Designing a minibinder against a bacterial restriction endonuclease

A tryptophan in a loop is the landmark of this site on a restriction endonuclease from Gammaproteobacteria. Around it lie a strand methionine, a loop lysine and helices bearing leucines and a valine. The binder is an 80-residue helical protein. Nothing here was measured: all structures and binding effects are computational predictions.

Target, possibly one domain of the enzyme: MLNDLFRAYGIHVQENFVRRSPDSSAALEQIDGVIELNGTIHLVEMKWLKVPVGVGDFASHLARVMSRADASGIFISSSRYTEAVIEQCADFLNYRTNFLCTLKEIVSLLSPPADLADFLKAKSQAAIVGKQPFLEFLS

Starting binder: MSEEERKRRRELRELLAKLARPLLRVLDDDDDDDEEIIADLIEALRLAEELMRRFDFRFFVEIVKPAAVTKLEEILEKNQ

Backbone model:
């Protein structure tokens, strides 16, 4: 589970996250981590896909985020994001914070001097302040 | 307790740092050398197994295994 990774980097993991019953249990099984950034709970979902992330996959993630009154979201994909998904995420920012990461970005931050916690906070701020849910730090 | 946990966390992060490079090369589409990709897959799997065995850190075994299958299938299809 991604929570072990986040703990290794000093990121606050929400250990007592509680979900509503029957369909909520199924939704929890698709959640790969639950972390706290800047006082807000983030539901972290990771997808391993051969093709770019589809609008349907992302819509399912957003529905899980909306199932909690105070939750934000983080989506991590092994594949690229389509423009349609980036725009959908940008439109969703009017309701809840959510931002997009690639697995390559996450893995690149496992080596010093990179800091996974700083990266996630910077991505969150880019989404909240800049309305840029997929700001790449390659340049 | 906290001193032992600090040492364990440091060792865990060192092992994660070692995993980063071979896993990035496996995830990268730029590498054309099949033998290097296979070597990187083997190293990533070895490190992920060590993470699981030493730290009960299962996440990368569950990620690296399907990544390895996907990449090996691509290599086999291209080299037929």
């Amino acid at each position: 589970m991604l929570n072990d990774l986040f703990r290794a980097y000093g990121i606050h993991v929400q250990e007592n996250f509680v979900r509503r019953s029957p369909d909520s249990s199924a939704a929890l099984e698709q959640i790969d981590g639950v972390i706290e950034l800047n006082g807000t709970i983030h539901l972290v979902e990771m997808k391993w896909l051969k093709v770019p992330v589809g609008v349907g996959d992302f819509a399912s993630h957003l529905a899980r985020v909306m199932s909690r009154a105070d939750a934000s979201g983080i989506f991590i994909s092994s594949s690229r994001y389509t423009e349609a998904v980036i725009e959908q995420c940008a439109d969703f920012l009017n309701y809840r914070t959510n931002f997009l990461c690639t697995l390559k970005e996450i893995v690149s931050l496992l080596s010093p001097p990179a800091d996974l916690a700083d990266f996630l906070k910077a991505k969150s701020q880019a989404a909240i302040v800049g309305k840029q849910p997929f700001l790449e730090f390659l340049s | 307790m906290s001193e032992e946990e600090r040492k364990r966390r440091r060792e865990l992060r060192e092992l994660l740092a070692k995993l980063a490079r071979p896993l990035l090369r496996v995830l990268d589409d730029d590498d054309d050398d099949d033998e290097e990709i296979i070597a990187d897959l083997i190293e990533a799997l070895r490190l992920a197994e060590e993470l699981m065995r030493r730290f009960d850190f299962r996440f990368f075994v569950e990620i690296v295994k399907p990544a390895a299958v996907t990449k090996l299938e691509e290599i086999l299809e291209k080299n037929q």

The binder meets the target mainly through its first and third helices. Each mutant is built on, and compared with, the best design so far, called the baseline. Mutations are always in the binder.

What happens when Leu12→His, Asp28→Asn, Ile63→Glu and Ala67→Ile are combined? The mutant is predicted to bind far more weakly, and its position on the target is uncertain. In the baseline, Leu12 rests on target Ala8, Asp28 forms a salt bridge with target Lys104, and the third helix sets Ile63 against target Met46 and Leu103 and Ala67 against target Trp48. Placing a carboxylate among nonpolar groups at 63 is plausibly costly, but the four effects cannot be separated.

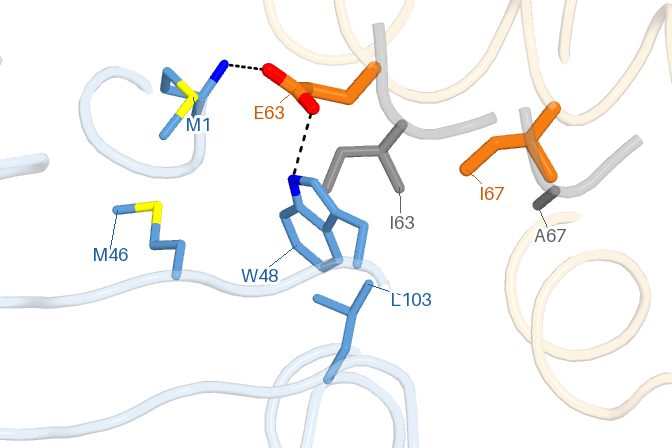
Ile63→Glu and Ala67→Ile near target Met46, Trp48 and Leu103, with old side chains gray, new ones orange and target residues blue. Dashes in these pictures mark polar contacts in a single prediction; some don't hold up in repeat predictions, and the text doesn't count them.

How do Arg9→Gln, Glu62→Phe and Thr70→Asp fare together? Predicted binding is much weaker, with no dependable model of the complex. Beforehand, Arg9 in the first helix only grazes target Arg7, Ala8 and Gly10. In the third, Glu62 has no lasting partner and Thr70 lies against target Lys50. These modest contacts do not explain so large a loss.

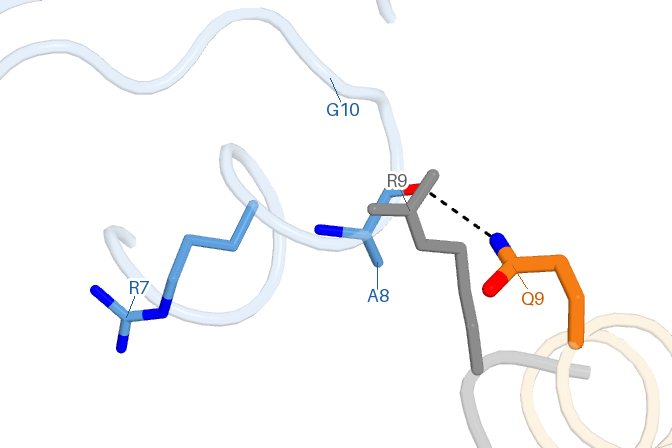
Arg9→Gln beside target Arg7, Ala8 and Gly10.

What does Glu62→Phe do alone? This mutant is also predicted to bind far more weakly and cannot be placed reliably. Since the glutamate has no regular target contact, no broken interaction accounts for the result. The mutation could be enough to explain the previous loss, though why is unclear.

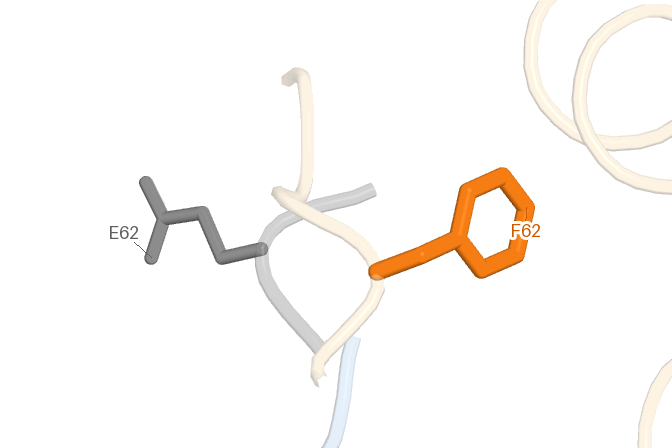
Glu62→Phe, with no target residue close enough to draw.

What is the effect of Leu24→Thr, Phe57→Gln, Phe59→Gln and Ala67→Ile? Binding is predicted to be far weaker, and the binder finds no well-defined orientation. Leu24, in the first helix, normally covers target Lys104, Val107 and Ser108. Phe57, in a loop, meets target Asp4 and Leu5, while Phe59, in the third helix, meets target Met1 and Leu2. Making all three polar probably sacrifices much hydrophobic burial, although extra bulk at 67, beside target Trp48, may also matter.

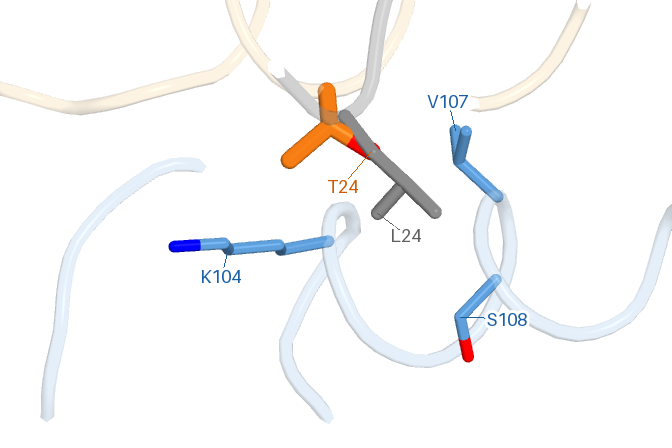
Leu24→Thr near target Lys104, Val107 and Ser108.

How does Ala20→Arg, in the first helix, compare? It is predicted to bind about as tightly as the baseline. The alanine touches target Val107 and Leu110, whereas the arginine lies along target Ser108 and hydrogen-bonds to its backbone. Binder Phe59 gains contact with target Leu5, but binder Ala17 loses its backbone hydrogen bond to target Ser111, among other shifts. Gains and losses may cancel, and the starting design remains the baseline.

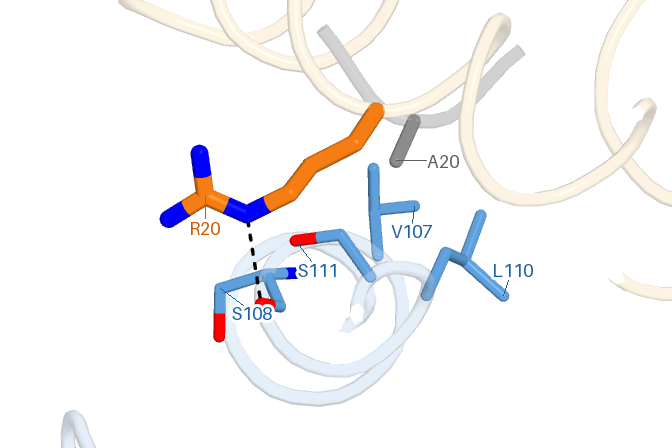
Ala20→Arg near target Val107, Ser108, Leu110 and Ser111.

What follows from Asp29→Glu, Asp31→Ala and Thr70→Asp? The mutant is predicted to bind more tightly and becomes the baseline. Asp70 keeps the threonine's contact with target Lys50 and adds a salt bridge, a natural pairing of opposite charges. In the loop, residue 29 still just brushes target Lys104 and residue 31 stays clear of the target. However, the salt bridges from binder Asp28 to target Lys104 and binder Glu73 to target Lys50 disappear. Asp70 is a plausible contributor, but its effect is not isolated.

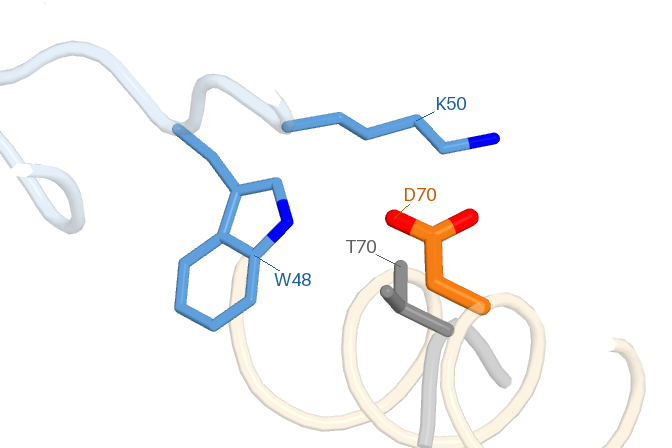
Thr70→Asp beside target Trp48 and Lys50.

What about Arg9→Gln, Ala20→Arg, Glu62→Phe and Glu74→Ala on this baseline? Tighter binding is predicted, and all four are carried forward. Gln9 makes lighter contact with target Ala8 than the arginine did, Arg20 again bonds to the backbone of target Ser108, and Ala74 has no steady partner. Phe62 now leans on target Met1, while binder Phe59 and Phe60 both gain target Leu5. A fuller hydrophobic cluster may explain the improvement, though no single mutation can claim it. Phe62 was very damaging alone in the starting design, so its effect evidently depends on the surrounding sequence.

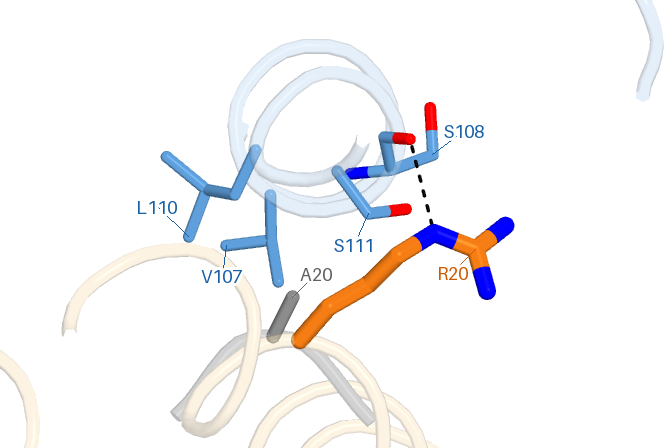
Ala20→Arg with target Val107, Ser108, Leu110 and Ser111 around it.

What difference does Phe59→Tyr make? The mutant is predicted to bind much more weakly. The phenylalanine nestles among target Met1, Leu2, Leu5 and Met46, but the tyrosine retains only Met1 and Leu2. Neighboring binder Phe60 also loses target Leu5, and new contacts elsewhere do not compensate. A buried hydroxyl needs both room and a hydrogen-bond partner, and this greasy pocket probably offers neither.

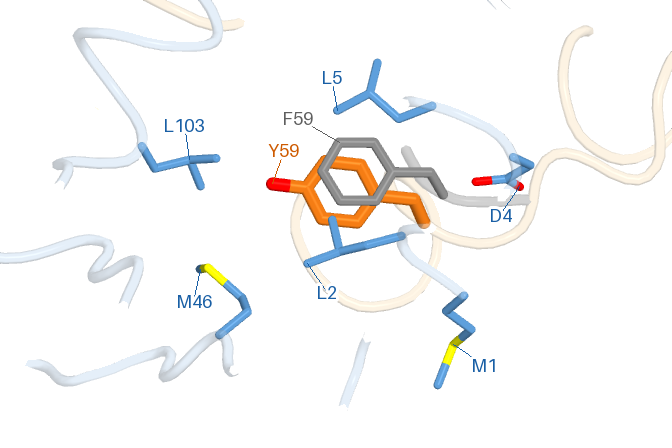
Phe59→Tyr among target Met1, Leu2, Leu5 and Met46.

Where do Leu15→Ile, Leu19→Ile, Arg20→Ala and Pro66→Asn leave the design? Predicted binding is essentially unchanged, so the baseline stays. In the first helix, residue 15 remains away from the target, Ile19 skims target Leu110, and Ala20 gives up the hydrogen bond to target Ser108 for faint contacts nearby. In the third, Asn66 touches target Trp48 as the proline did. Arginine at 20 thus seems dispensable here, although opposing effects could be hidden in the combination.

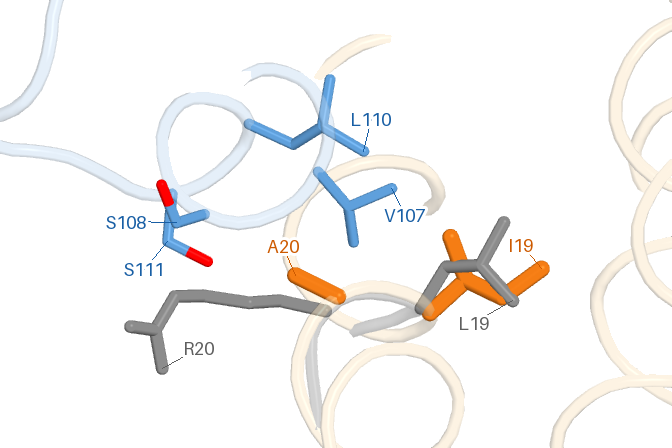
Arg20→Ala and Leu19→Ile near target Val107, Ser108, Leu110 and Ser111.

What comes of Arg20→Ser, Phe57→Gly, Phe59→Tyr and Ile63→Leu? Far weaker binding is predicted, without a trustworthy arrangement of the two chains. Tyr59 already carries a large penalty alone. In addition, glycine removes the ring that covers target Asp4 and Leu5, serine replaces the side chain bonded to target Ser108, and leucine reshapes the surface facing target Met46 and Leu103. Their individual costs remain unknown.

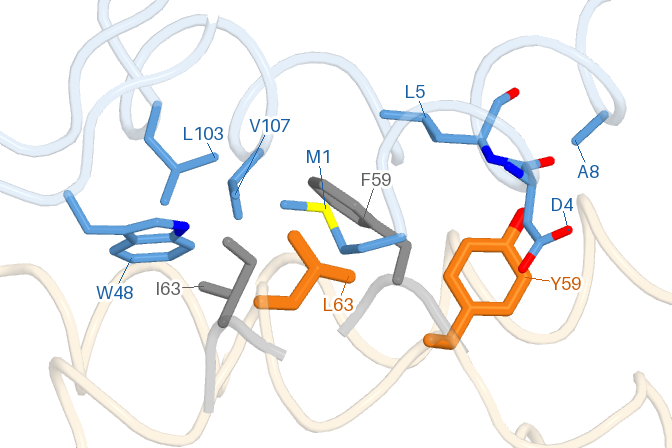
Phe59→Tyr and Ile63→Leu near target Met1, Leu5, Trp48 and Leu103.

How does the loop mutation Phe57→Tyr turn out? The mutant is predicted to bind more weakly, though the drop is smaller than for tyrosine at 59. Both rings lie on target Asp4 and Leu5, and binder Ile63 even gains target Trp48, so the contacts do not explain the loss. Perhaps the hydroxyl sheds water without finding a new partner.

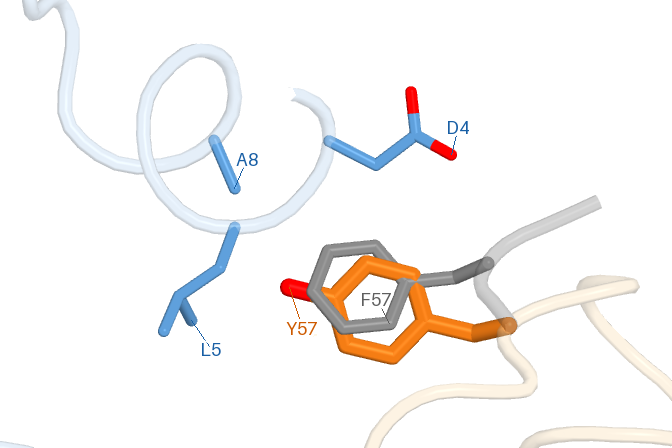
Phe57→Tyr beside target Asp4, Leu5 and Ala8.

What do Arg13→Tyr, Arg20→Phe and Asp70→Met do together? Predicted binding becomes far weaker, and the binder's placement is in doubt. In the baseline, Arg13 lies against target Tyr9, Arg20 bonds to target Ser108, and Asp70 hydrogen-bonds to target Trp48 while touching Lys50. Phenylalanine and methionine cannot reproduce those bonds, and the new rings may crowd the first helix's contacts. Any of the three could be responsible.

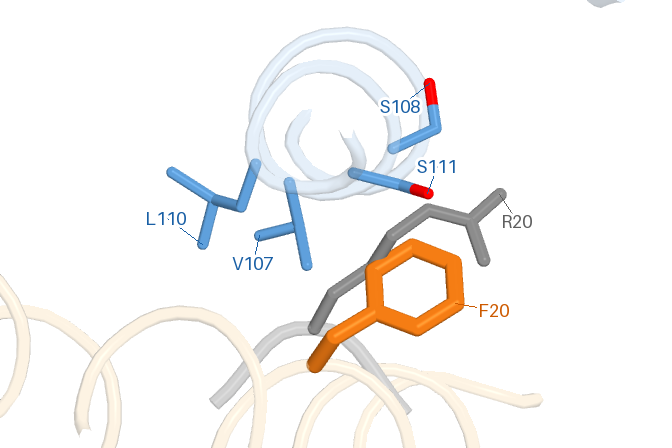
Arg20→Phe near target Val107, Ser108, Leu110 and Ser111.

What happens with Pro66→Asn by itself? It is predicted to bind more tightly and becomes the baseline. Either residue touches target Trp48, so the visible gains lie elsewhere: binder Glu29 forms a salt bridge with target Lys104, binder Arg58 reaches target Met1, and binder Ile63 reaches Trp48. Proline lacks the backbone NH that a helix uses for hydrogen bonding, so replacing it may let the third helix seat better. The earlier neutral mutant containing Asn66 suggests that its companion mutations offset this benefit.

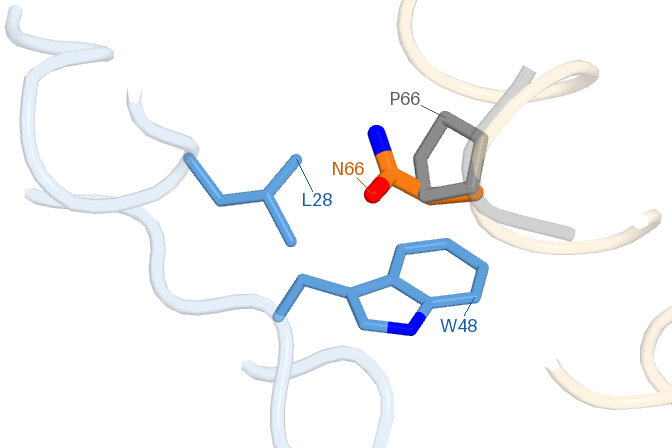
Pro66→Asn near target Leu28 and Trp48.

What is the result of Phe60→Arg in the third helix? The mutant is predicted to bind far more weakly. Phenylalanine spans target Leu5 and Leu110, while arginine keeps only Leu110. The salt bridge from binder Glu29 to target Lys104 also goes, and new backbone hydrogen bonds elsewhere do not offset the losses. A flexible, charged chain is probably a poor filler for a space between leucines.

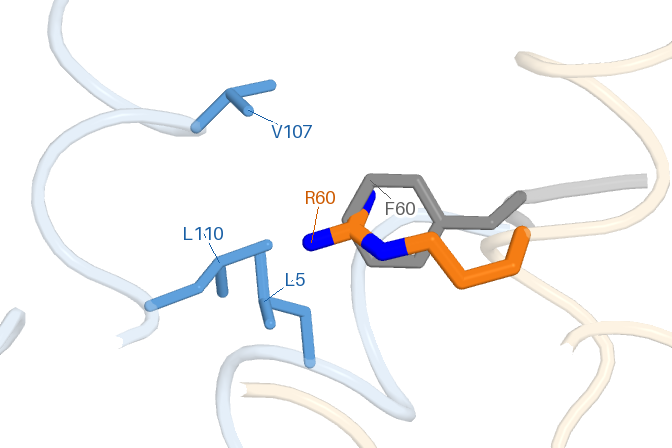
Phe60→Arg among target Leu5, Val107 and Leu110.

How does Lys7→Arg affect the design? Predicted binding stays about the same, and the mutation is not kept. Neither side chain engages the target from this spot in the first helix, and the positive charge is preserved.

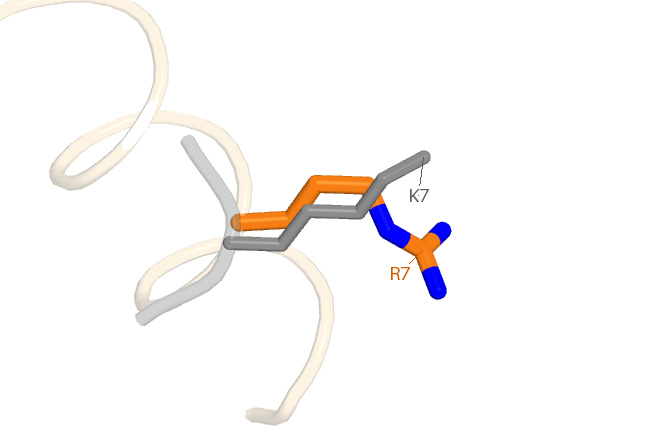
Lys7→Arg, with no target residue within drawing range.

What does Met52→His, in the second helix, do? This mutant is predicted to bind about as tightly as the baseline and is not adopted. Neither residue holds a target contact. Binder Phe62 picks up target Met46, with no apparent benefit.

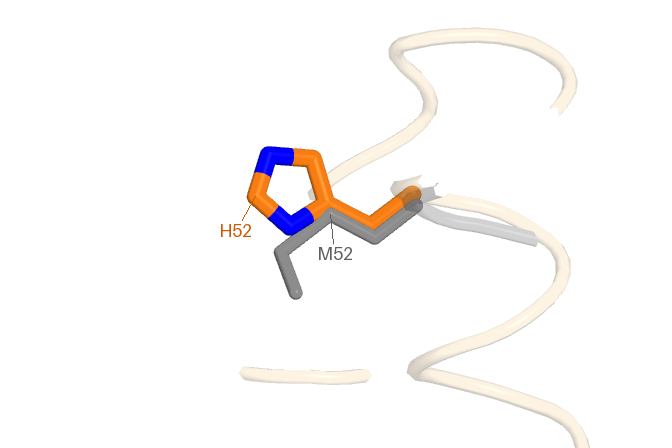
Met52→His, with no target residue nearby to show.

The best design is therefore the Pro66→Asn mutant, which also carries Arg9→Gln, Ala20→Arg, Asp29→Glu, Asp31→Ala, Glu62→Phe, Thr70→Asp and Glu74→Ala. It is predicted to bind far more tightly than the starting design, with a confidently modelled interface.

Final binder: MSEEERKRQRELRELLAKLRRPLLRVLDEDADDDEEIIADLIEALRLAEELMRRFDFRFFVFIVKNAAVDKLEAILEKNQ

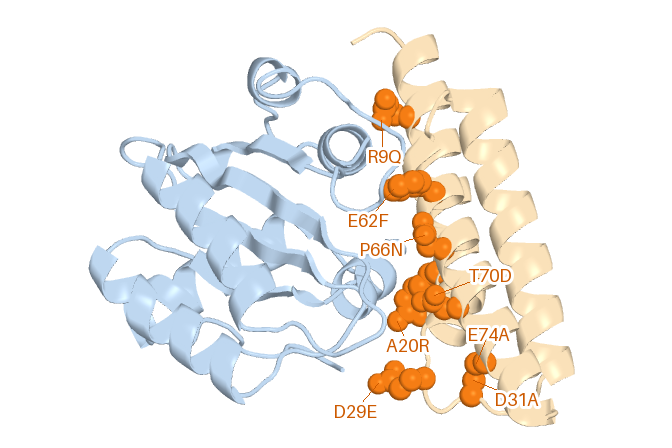
The final complex, with the target pale blue, the binder pale orange and side chains that differ from the start as orange spheres.

For this target, the predictions favor a hydrophobic center with polar partners at its edges. The clearest preferences are for phenylalanine at binder positions 57, 59 and 60, covering target Leu5 and its neighbors. Binder Leu24, Leu27 and Ile63 extend the nonpolar surface across target Val107, Leu103, Met46 and Trp48, although none is tested alone. Beside Trp48, asparagine is favored over proline at binder position 66. Acidic binder residues at 29, 70 and 73 complement target Lys104 and Lys50, while position 20 accepts alanine or arginine and phenylalanine at 62 depends on context. The changes to avoid are a hydroxyl on the ring at 57 or especially 59, arginine at 60 and, probably, wholesale polar replacement of the hydrophobic center.